The starting design was an 88-residue minibinder that laid its third and fourth helices against an OmpA-like domain-containing protein from Paraburkholderia. All structures and binding effects described here were predicted by computation, not measured in the laboratory.

Target sequence: MEFELPFNTTSLSNENLQEIEMAVKDAKKWPPPAIGIQATVTAGAYIGEHDLDVLQKNRGEAVEAYLRKLGIPSENIYVDPVIMTDDFLVKRTDGELAVRQVEIELAPICKGSCQWMCGDPRPKQDEEE

Starting binder sequence: MLSLLEIAIEKYNMNENDPVYEEIKEISRLFRKLKEKLEKMGHPDQAKFVRSKIEKKIKKYGKDKSALRKAKAQIKGVAKTYGIDLDQ

Structure prediction before any mutation:
């Protein structure tokens, strides 16, 4: 899941928080032997924003704090601070260029082997076709 | 079995002058370490899962620095979860 944040803001919207909460609720339904959730967070600041190091840090902390509130322990949360150059630009539906400064990916942690993980329970947005 | 770098070379006719070559080489090296450690710890399916996701990112987005950075972050995130030191 990916979020565009308004220029120089650090706060996730209520819609962003609800999307994260729903993704974590769905991940908690993963069958045994899944014993936890691994979260990978991109905490981006676009090169055209201001105070980039502060933005990255605050965005990453906001996402991590919410994932911890939802029950994901800190050892299972990896936050990757990124300075996003123009290579990160995407086109909105209105034709304007934007960057999605925050990305979150959830994956299962298994006690031994998750047989159903080999059956490919992966999110569809990583489709291979 | 091809390394992740070899997959990128074949898919994109890539060489060492390509801007992303060193990044993919780093991803390939980090994943090899992760795979070895996960397998020794009894998590071969986790290694297969991570391999599959990263291989697909490289095949689909192998010249996209954003996608490559996300792939590297996933390797590091899994390493953190399992207490694996990729730097040795």
């Amino acid at each position: 899941m990916e979020f565009e944040l308004p220029f120089n803001t650090t706060s996730l919207s209520n819609e962003n928080l609800q999307e994260i909460e729903m993704a974590v609720k769905d991940a908690k339904k993963w069958p045994p032997p899944a014993i936890g959730i691994q979260a990978t967070v991109t905490a981006g600041a676009y090169i055209g924003e201001h105070d980039l190091d502060v933005l990255q840090k605050n965005r990453g902390e906001a996402v991590e704090a919410y994932l911890r509130k939802l029950g994901i322990p800190s050892e299972n949360i990896y936050v990757d601070p990124v300075i996003m150059t123009d290579d990160f630009l995407v086109k909105r539906t209105d034709g304007e260029l934007a960057v999605r400064q925050v990305e979150i990916e959830l994956a299962p942690i298994c006690k031994g082997s998750c047989q159903w993980m080999c059956g490919d329970p992966r999110p569809k947005q990583d489709e291979e076709e | 079995m091809l390394s992740l770098l070899e997959i990128a070379i074949e898919k994109y006719n890539m060489n060492e002058n390509d801007p992303v070559y060193e990044e993919i080489k780093e991803i390939s090296r980090l994943f090899r370490k992760l795979k070895e450690k996960l397998e020794k710890m009894g998590h071969p399916d986790q290694a297969k899962f991570v391999r599959s996701k990263i291989e697909k990112k490289i095949k689909k987005y192998g010249k996209d620095k954003s996608a490559l950075r996300k792939a590297k972050a996933q390797i590091k995130g899994v390493a953190k979860t399992y207490g694996i030191d990729l730097d040795q």

On binder helix 3, Phe49 rested against target Pro108 and Met117, and Lys57 paired with target Glu105. On helix 4, Arg69 and Lys70 met acidic target side chains, while Lys80 hydrogen-bonded to the target's backbone. Each trial mutated the incumbent, the best design so far, and only improvements were carried forward.

## Trial 1: Lys60 and Lys80

Lys60 to Phe was combined with Lys80 to Ala. Lys60 had grazed target Glu127, whereas Lys80 had hydrogen-bonded to the backbone of target Ser74 and Ile77 and leaned on Glu75. When both were applied, predicted binding went down. Phe60 found no steady partner and Ala80 only brushed target Tyr78, suggesting that the lost hydrogen bonds mattered.

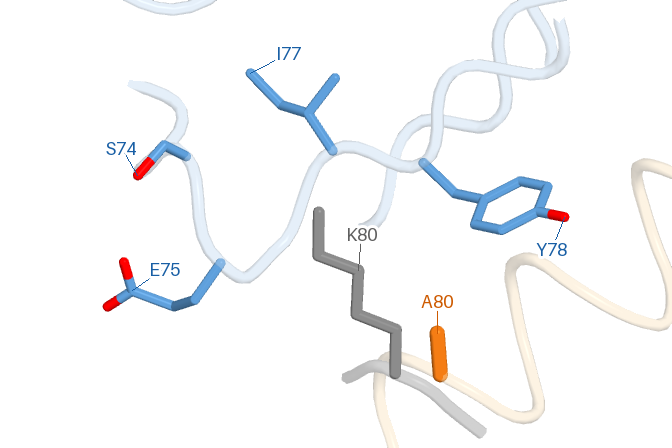
Lys80 to Ala (old side chain gray, new orange), with target Ser74, Glu75, Ile77 and Tyr78 in blue. Throughout, dashed lines are the polar contacts of just the one model drawn; the text follows the consensus of the predictions, so the two can differ.

## Trial 2: Phe49

Phe49 to Tyr added a hydroxyl to the ring lying on target Pro108 and Met117. Under this mutation, modelled binding was essentially unaffected, and Phe49 stayed. Tyr49 lay against target Ala107 and Met117, so either ring appeared to suit this nonpolar patch.

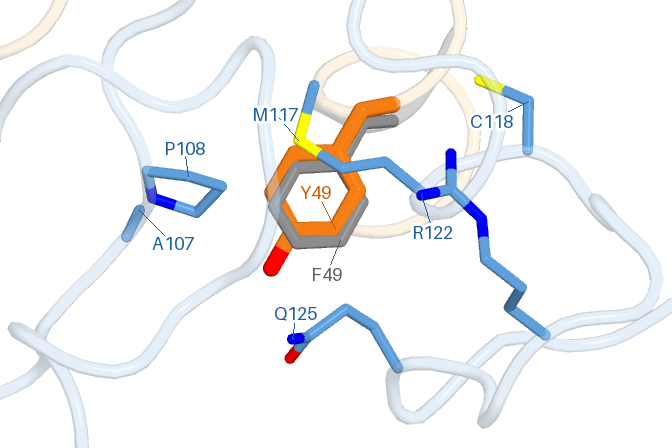
Phe49 to Tyr, with target Ala107, Pro108 and Met117.

## Trial 3: Lys59

Lys59 to Ile altered a helix 3 position with no steady target contact. This variant was predicted to bind more tightly and became the incumbent. Ile59 also lacked a partner, although binder Arg69 moved a hydrogen bond from the backbone of target Pro81 to Thr42. The contacts did not clearly explain the gain.

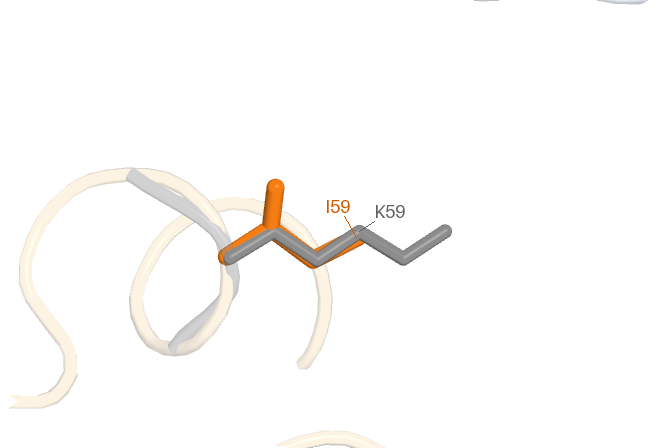
Lys59 to Ile, with the old binder overlaid on the new pose and no target residue near enough to draw.

## Trial 4: Lys80

Lys80 to Ile replaced the amine that reached the backbone of target Ser74 and Ile77. The variant's computed affinity decreased sharply, and it could not be placed reliably on the target. Isoleucine's side chain cannot donate hydrogen bonds, so an anchor had probably been lost.

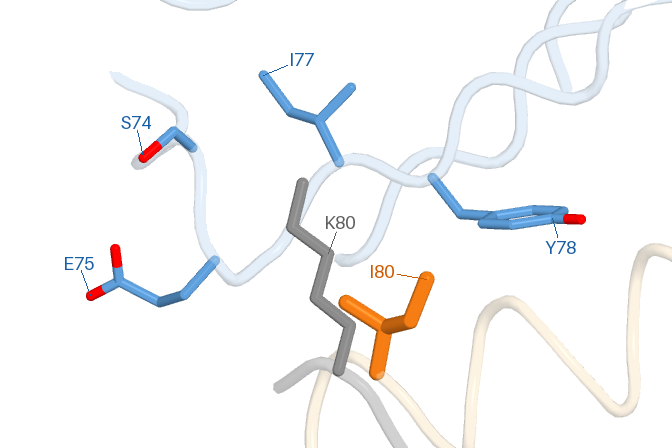
Lys80 to Ile, with target Ser74, Glu75 and Ile77.

## Trial 5: Lys56 and Lys57

Lys56 to Arg came with Lys57 to Pro. The lysines had bonded to the target's Cys118 backbone and Glu105 carboxylate, respectively. By the model's reckoning, the variant was a weaker binder than the incumbent. Neither replacement held a steady contact, and proline may also have distorted helix 3.

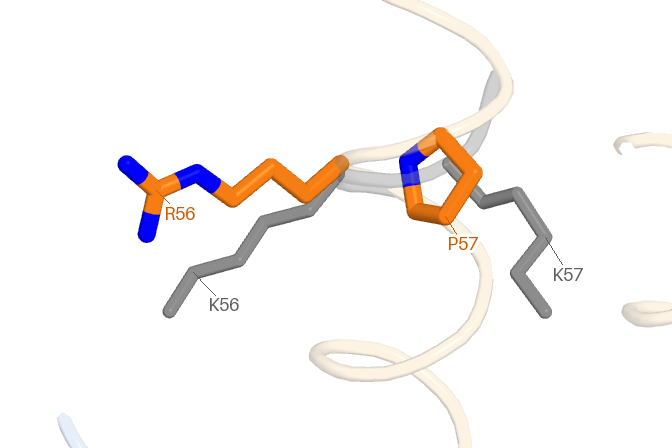
Lys56 to Arg and Lys57 to Pro, with the old binder overlaid on the new pose.

## Trial 6: Lys70 and Gln74

Lys70 to Arg accompanied Gln74 to Lys. Lys70 had formed salt bridges with target Glu2 and Glu103, while Gln74 had skimmed target Thr40 and Glu105. With both in place, predicted binding was weaker than for the incumbent. Arg70 kept the bridges and Lys74 made only glancing contacts, while binder Arg69 returned from target Thr42 to Pro81. The cause remained unclear.

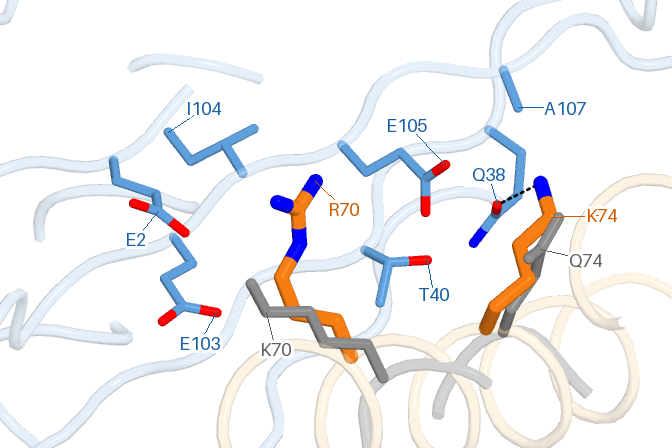
Lys70 to Arg and Gln74 to Lys, with target Glu2, Thr40, Glu103 and Glu105.

## Trial 7: Arg69

Arg69 to Tyr changed a residue that bridged target Asp80 and Glu103, hydrogen-bonded to Thr42 and lay against Val82 and Phe88. Once it was applied, predicted binding fell steeply. Tyr69 retained only the nonpolar contacts, suggesting that this acidic site needed arginine's charge and hydrogen bonding.

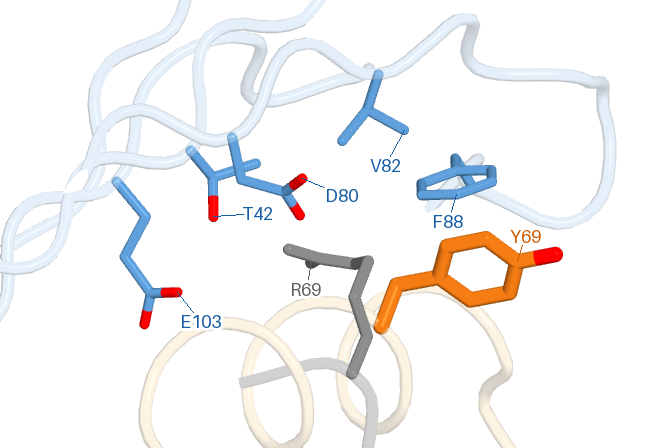
Arg69 to Tyr, with target Thr42, Asp80, Val82, Phe88 and Glu103.

## Trial 8: Asp45 and Gln74

Asp45 to Asn was paired with Gln74 to Val. Asp45 had rested on the target's Gly112–Ser113 loop, and Gln74 had grazed target Thr40 and Glu105. Under these mutations, modelled binding was far worse. Asn45 hydrogen-bonded to target Ser113 and met Cys114 and Cys118, while Val74 remained loosely engaged. Binder Arg69 and Thr81 lost hydrogen bonds, perhaps outweighing those gains.

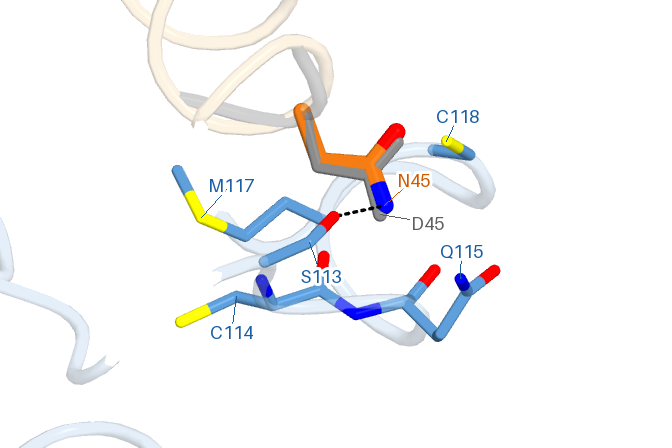
Asp45 to Asn, overlaid on the new pose, with target Ser113, Cys114 and Cys118.

## Trial 9: Lys57 and Lys80

Lys57 to Tyr and Lys80 to Ala replaced, respectively, the partners of target Glu105 and of the backbone at target Ser74 and Ile77. This variant was predicted to bind far more loosely. No dependable pose emerged, plausibly because both helices had lost a polar attachment.

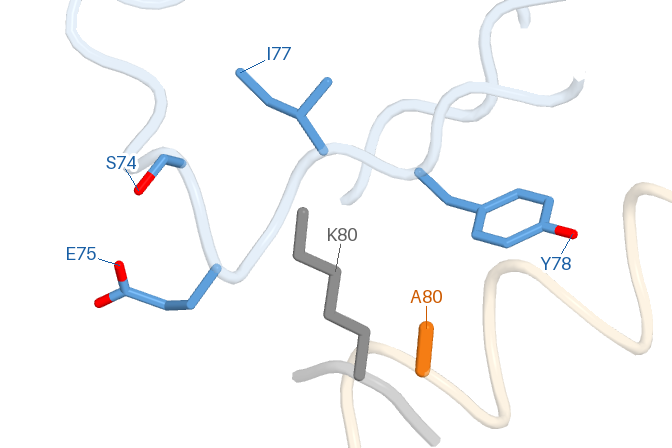
Lys80 to Ala, with target Ser74, Glu75 and Ile77.

## Trial 10: Lys60 and Ala73

Lys60 to Tyr came with Ala73 to Tyr. Lys60 had brushed target Asp126, while Ala73 had sat against target Tyr78 and Asp80. The variant's computed affinity decreased greatly, and its placement was uncertain. A ring at position 73 may have crowded the target's strand, although that mutation was not tested alone.

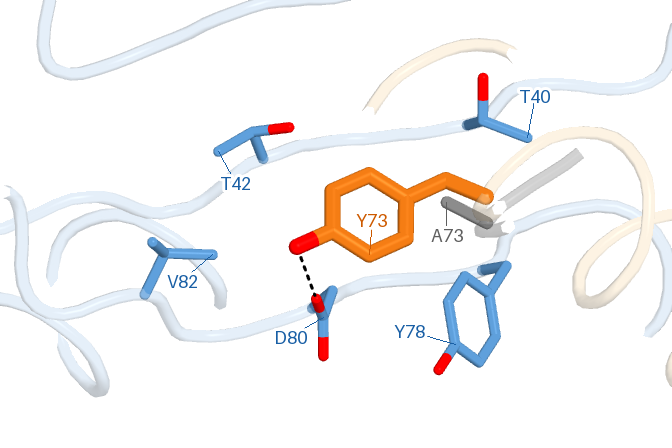
Ala73 to Tyr, with target Thr40, Tyr78 and Asp80.

## Trial 11: Lys70

Lys70 to Gln neutralized the partner of target Glu2 and Glu103. The model judged this variant a weaker binder than the incumbent. Gln70 still touched Glu103, but the salt bridges vanished and the binder shifted, implying that charge mattered here.

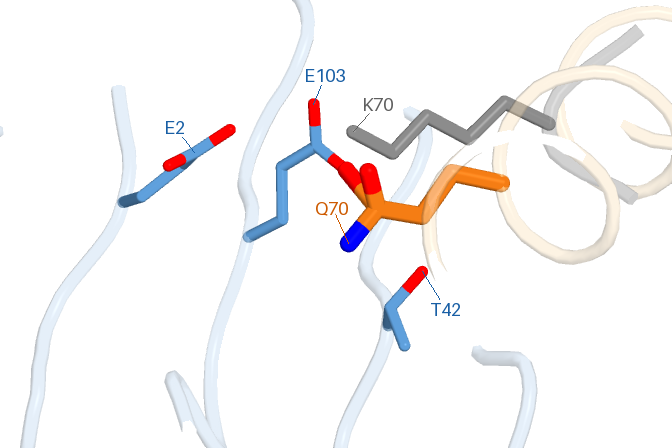
Lys70 to Gln, with target Glu2, Thr42 and Glu103.

## Trial 12: Ser52 and Arg69

Ser52 to Gly accompanied Arg69 to Lys. Ser52 had grazed target Cys118, and Arg69 had engaged the site around target Thr42, Asp80 and Glu103. With both in place, predicted binding was weaker. Gly52 brushed target Pro121, and Lys69 kept only target Phe88. Charge alone seemed insufficient at position 69, though glycine may also have loosened helix 3.

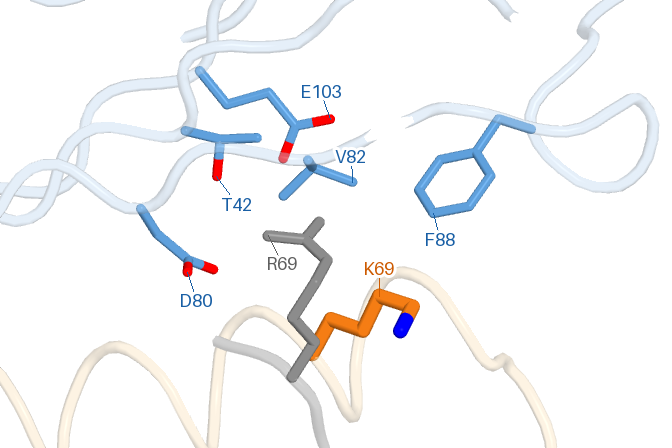
Arg69 to Lys, with target Thr42, Asp80, Phe88 and Glu103.

## Trial 13: Val78

Val78 to Ala shortened a helix 4 side chain that lightly touched target Gln38. When it was applied, modelled binding went down. Ala78 kept that faint contact, which left the decline unexplained locally, although binder Arg69 again traded target Thr42 for Pro81.

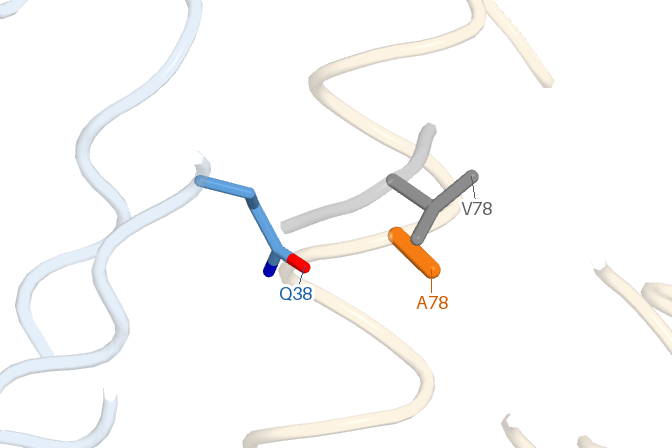
Val78 to Ala, with target Gln38.

## Trial 14: Arg69 and Thr81

Arg69 to His was combined with Thr81 to Ser. Arg69 had bridged target Asp80 and Glu103; Thr81 had hydrogen-bonded to target Glu75 and Asn76 and rested on Ile109. Under these mutations, predicted binding was far worse. His69 hydrogen-bonded to Asp80 but formed no salt bridge, and Ser81 met target Gln38 instead. The pose shifted, possibly because helix 4 had loosened at both sites.

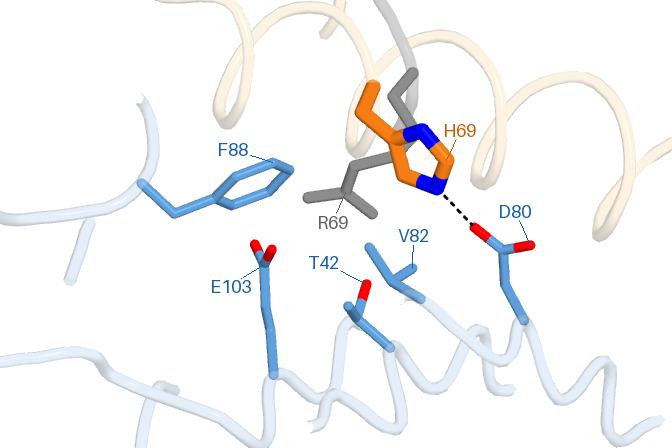
Arg69 to His, with target Asp80, Val82, Phe88 and Glu103.

## Trial 15: Lys76 and Thr81

Lys76 to Thr and Thr81 to Asn changed residues that had, respectively, lain on target Tyr78 and bonded to target Glu75 and Asn76. The variant was expected to bind far more loosely. Without a reliable pose the reason was uncertain, but both replacements tend to disfavor helices.

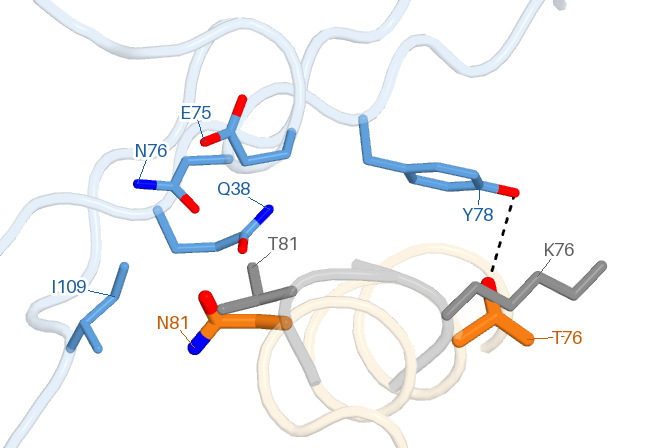
Lys76 to Thr and Thr81 to Asn, with target Glu75, Asn76 and Tyr78.

## Trial 16: Lys57 and Lys70

Lys57 to Tyr came with Lys70 to Arg. The first lysine had paired with target Glu105, the second with Glu2 and Glu103. The variant's computed affinity decreased. Tyr57 scarcely reached Glu105 and Arg70 bridged only Glu2, so poorer charge pairing was a likely cause.

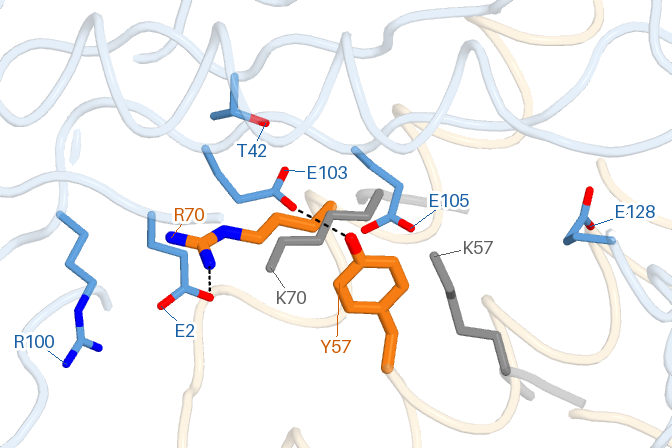
Lys57 to Tyr and Lys70 to Arg, with target Glu2, Glu103 and Glu105.

## Trial 17: Asp45 and Arg69

Asp45 to Glu accompanied Arg69 to His. Asp45 had touched target Gly112 and Ser113, and Arg69 had bridged target Asp80 and Glu103. By the model's reckoning, this was a much weaker binder. Glu45 preserved the loop contacts, whereas His69 merely grazed Asp80, making the loss of arginine the likelier cause.

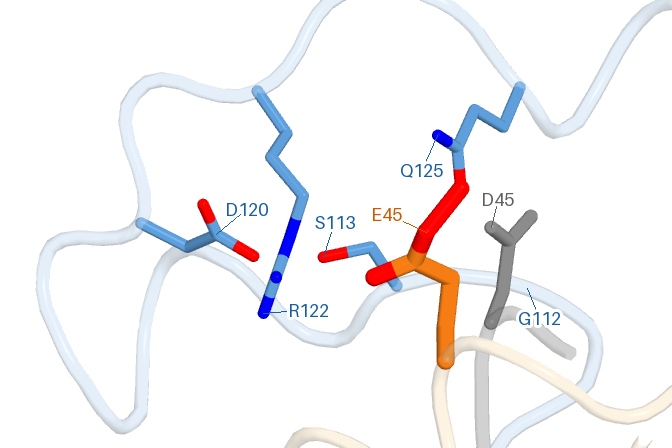
Asp45 to Glu, with target Gly112 and Ser113.

## Trial 18: Lys57 and Gln74

Lys57 to Arg was paired with Gln74 to Phe. Lys57 had bridged target Glu105, and Gln74 had skimmed target Thr40 and Glu105. With both in place, predicted binding was far stronger, and the variant became the incumbent. Arg57 kept the bridge, Phe74 settled against target Gln38 and Ala107, and binder Phe49 gained target Cys110 and Cys114. The new ring probably filled space over the target's strands that glutamine, lysine and valine had left open, although neither mutation was tested alone.

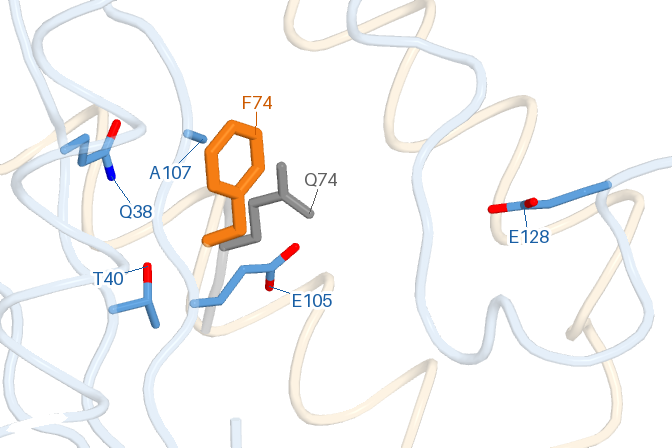
Gln74 to Phe, with target Gln38, Thr40, Glu105 and Ala107.

## Trial 19: Phe49 and Lys56

Phe49 to Tyr came with Lys56 to Asn. Phe49 had nestled among target Ala107, Pro108, Cys110, Cys114, Met117 and Cys118, the last also touched by binder Lys56. When both were applied, predicted binding went down. Tyr49 kept only Pro108 and Met117, and Asn56 had no steady partner. Since tyrosine had been tolerated earlier, either the snugger patch now disfavored its hydroxyl or the loss of Lys56 may have been responsible.

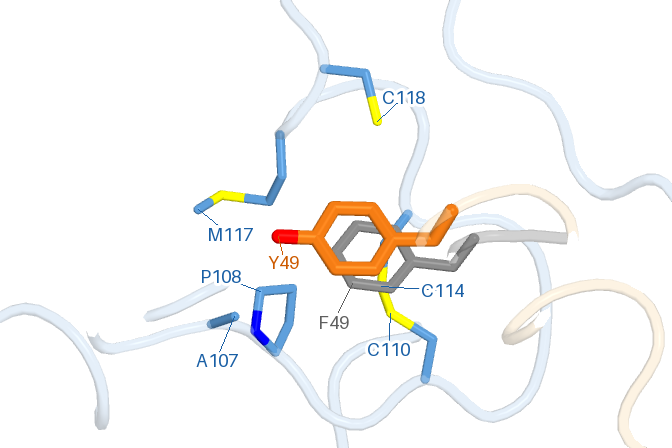
Phe49 to Tyr, with target Pro108, Cys110, Cys114 and Met117.

## What the predictions favored

The best design carried Lys59 to Ile, Lys57 to Arg and Gln74 to Phe. It was predicted to bind far better than the start, with a confidently modelled interface.

Final binder sequence: MLSLLEIAIEKYNMNENDPVYEEIKEISRLFRKLKEKLEKMGHPDQAKFVRSKIEKRIIKYGKDKSALRKAKAFIKGVAKTYGIDLDQ

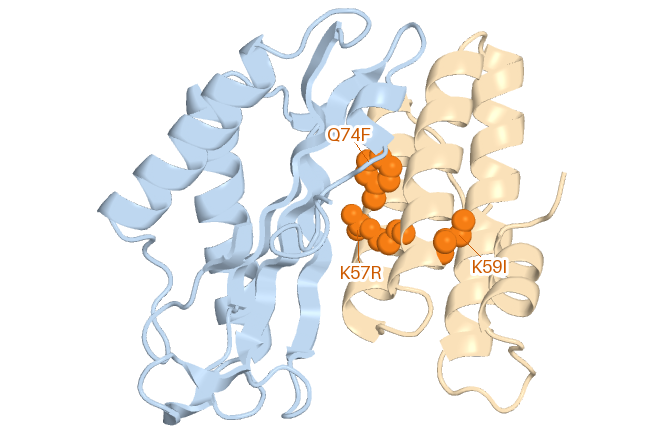
The final complex, with the target pale blue, the binder pale orange and the mutated side chains as orange spheres.

The predictions favored a binder combining positive charges with close aromatic packing. They preferred arginine at position 69, lysine at 70 and a basic residue at 57 against the target's acidic strands. Lys80 and probably Thr81 secured the target's Ser74–Ile77 stretch through hydrogen bonds. An aromatic ring at 49 suited the patch around target Met117, and phenylalanine at 74, introduced with Arg57, covered target Gln38 and Ala107. Binder Ile59 and Val78 were preferred for less evident reasons.

The predictions argued most clearly against replacing Arg69 or Lys80, and also against neutralizing Lys70. Paired mutations gave more tentative warnings against bulk at position 73 and against proline or glycine within helix 3.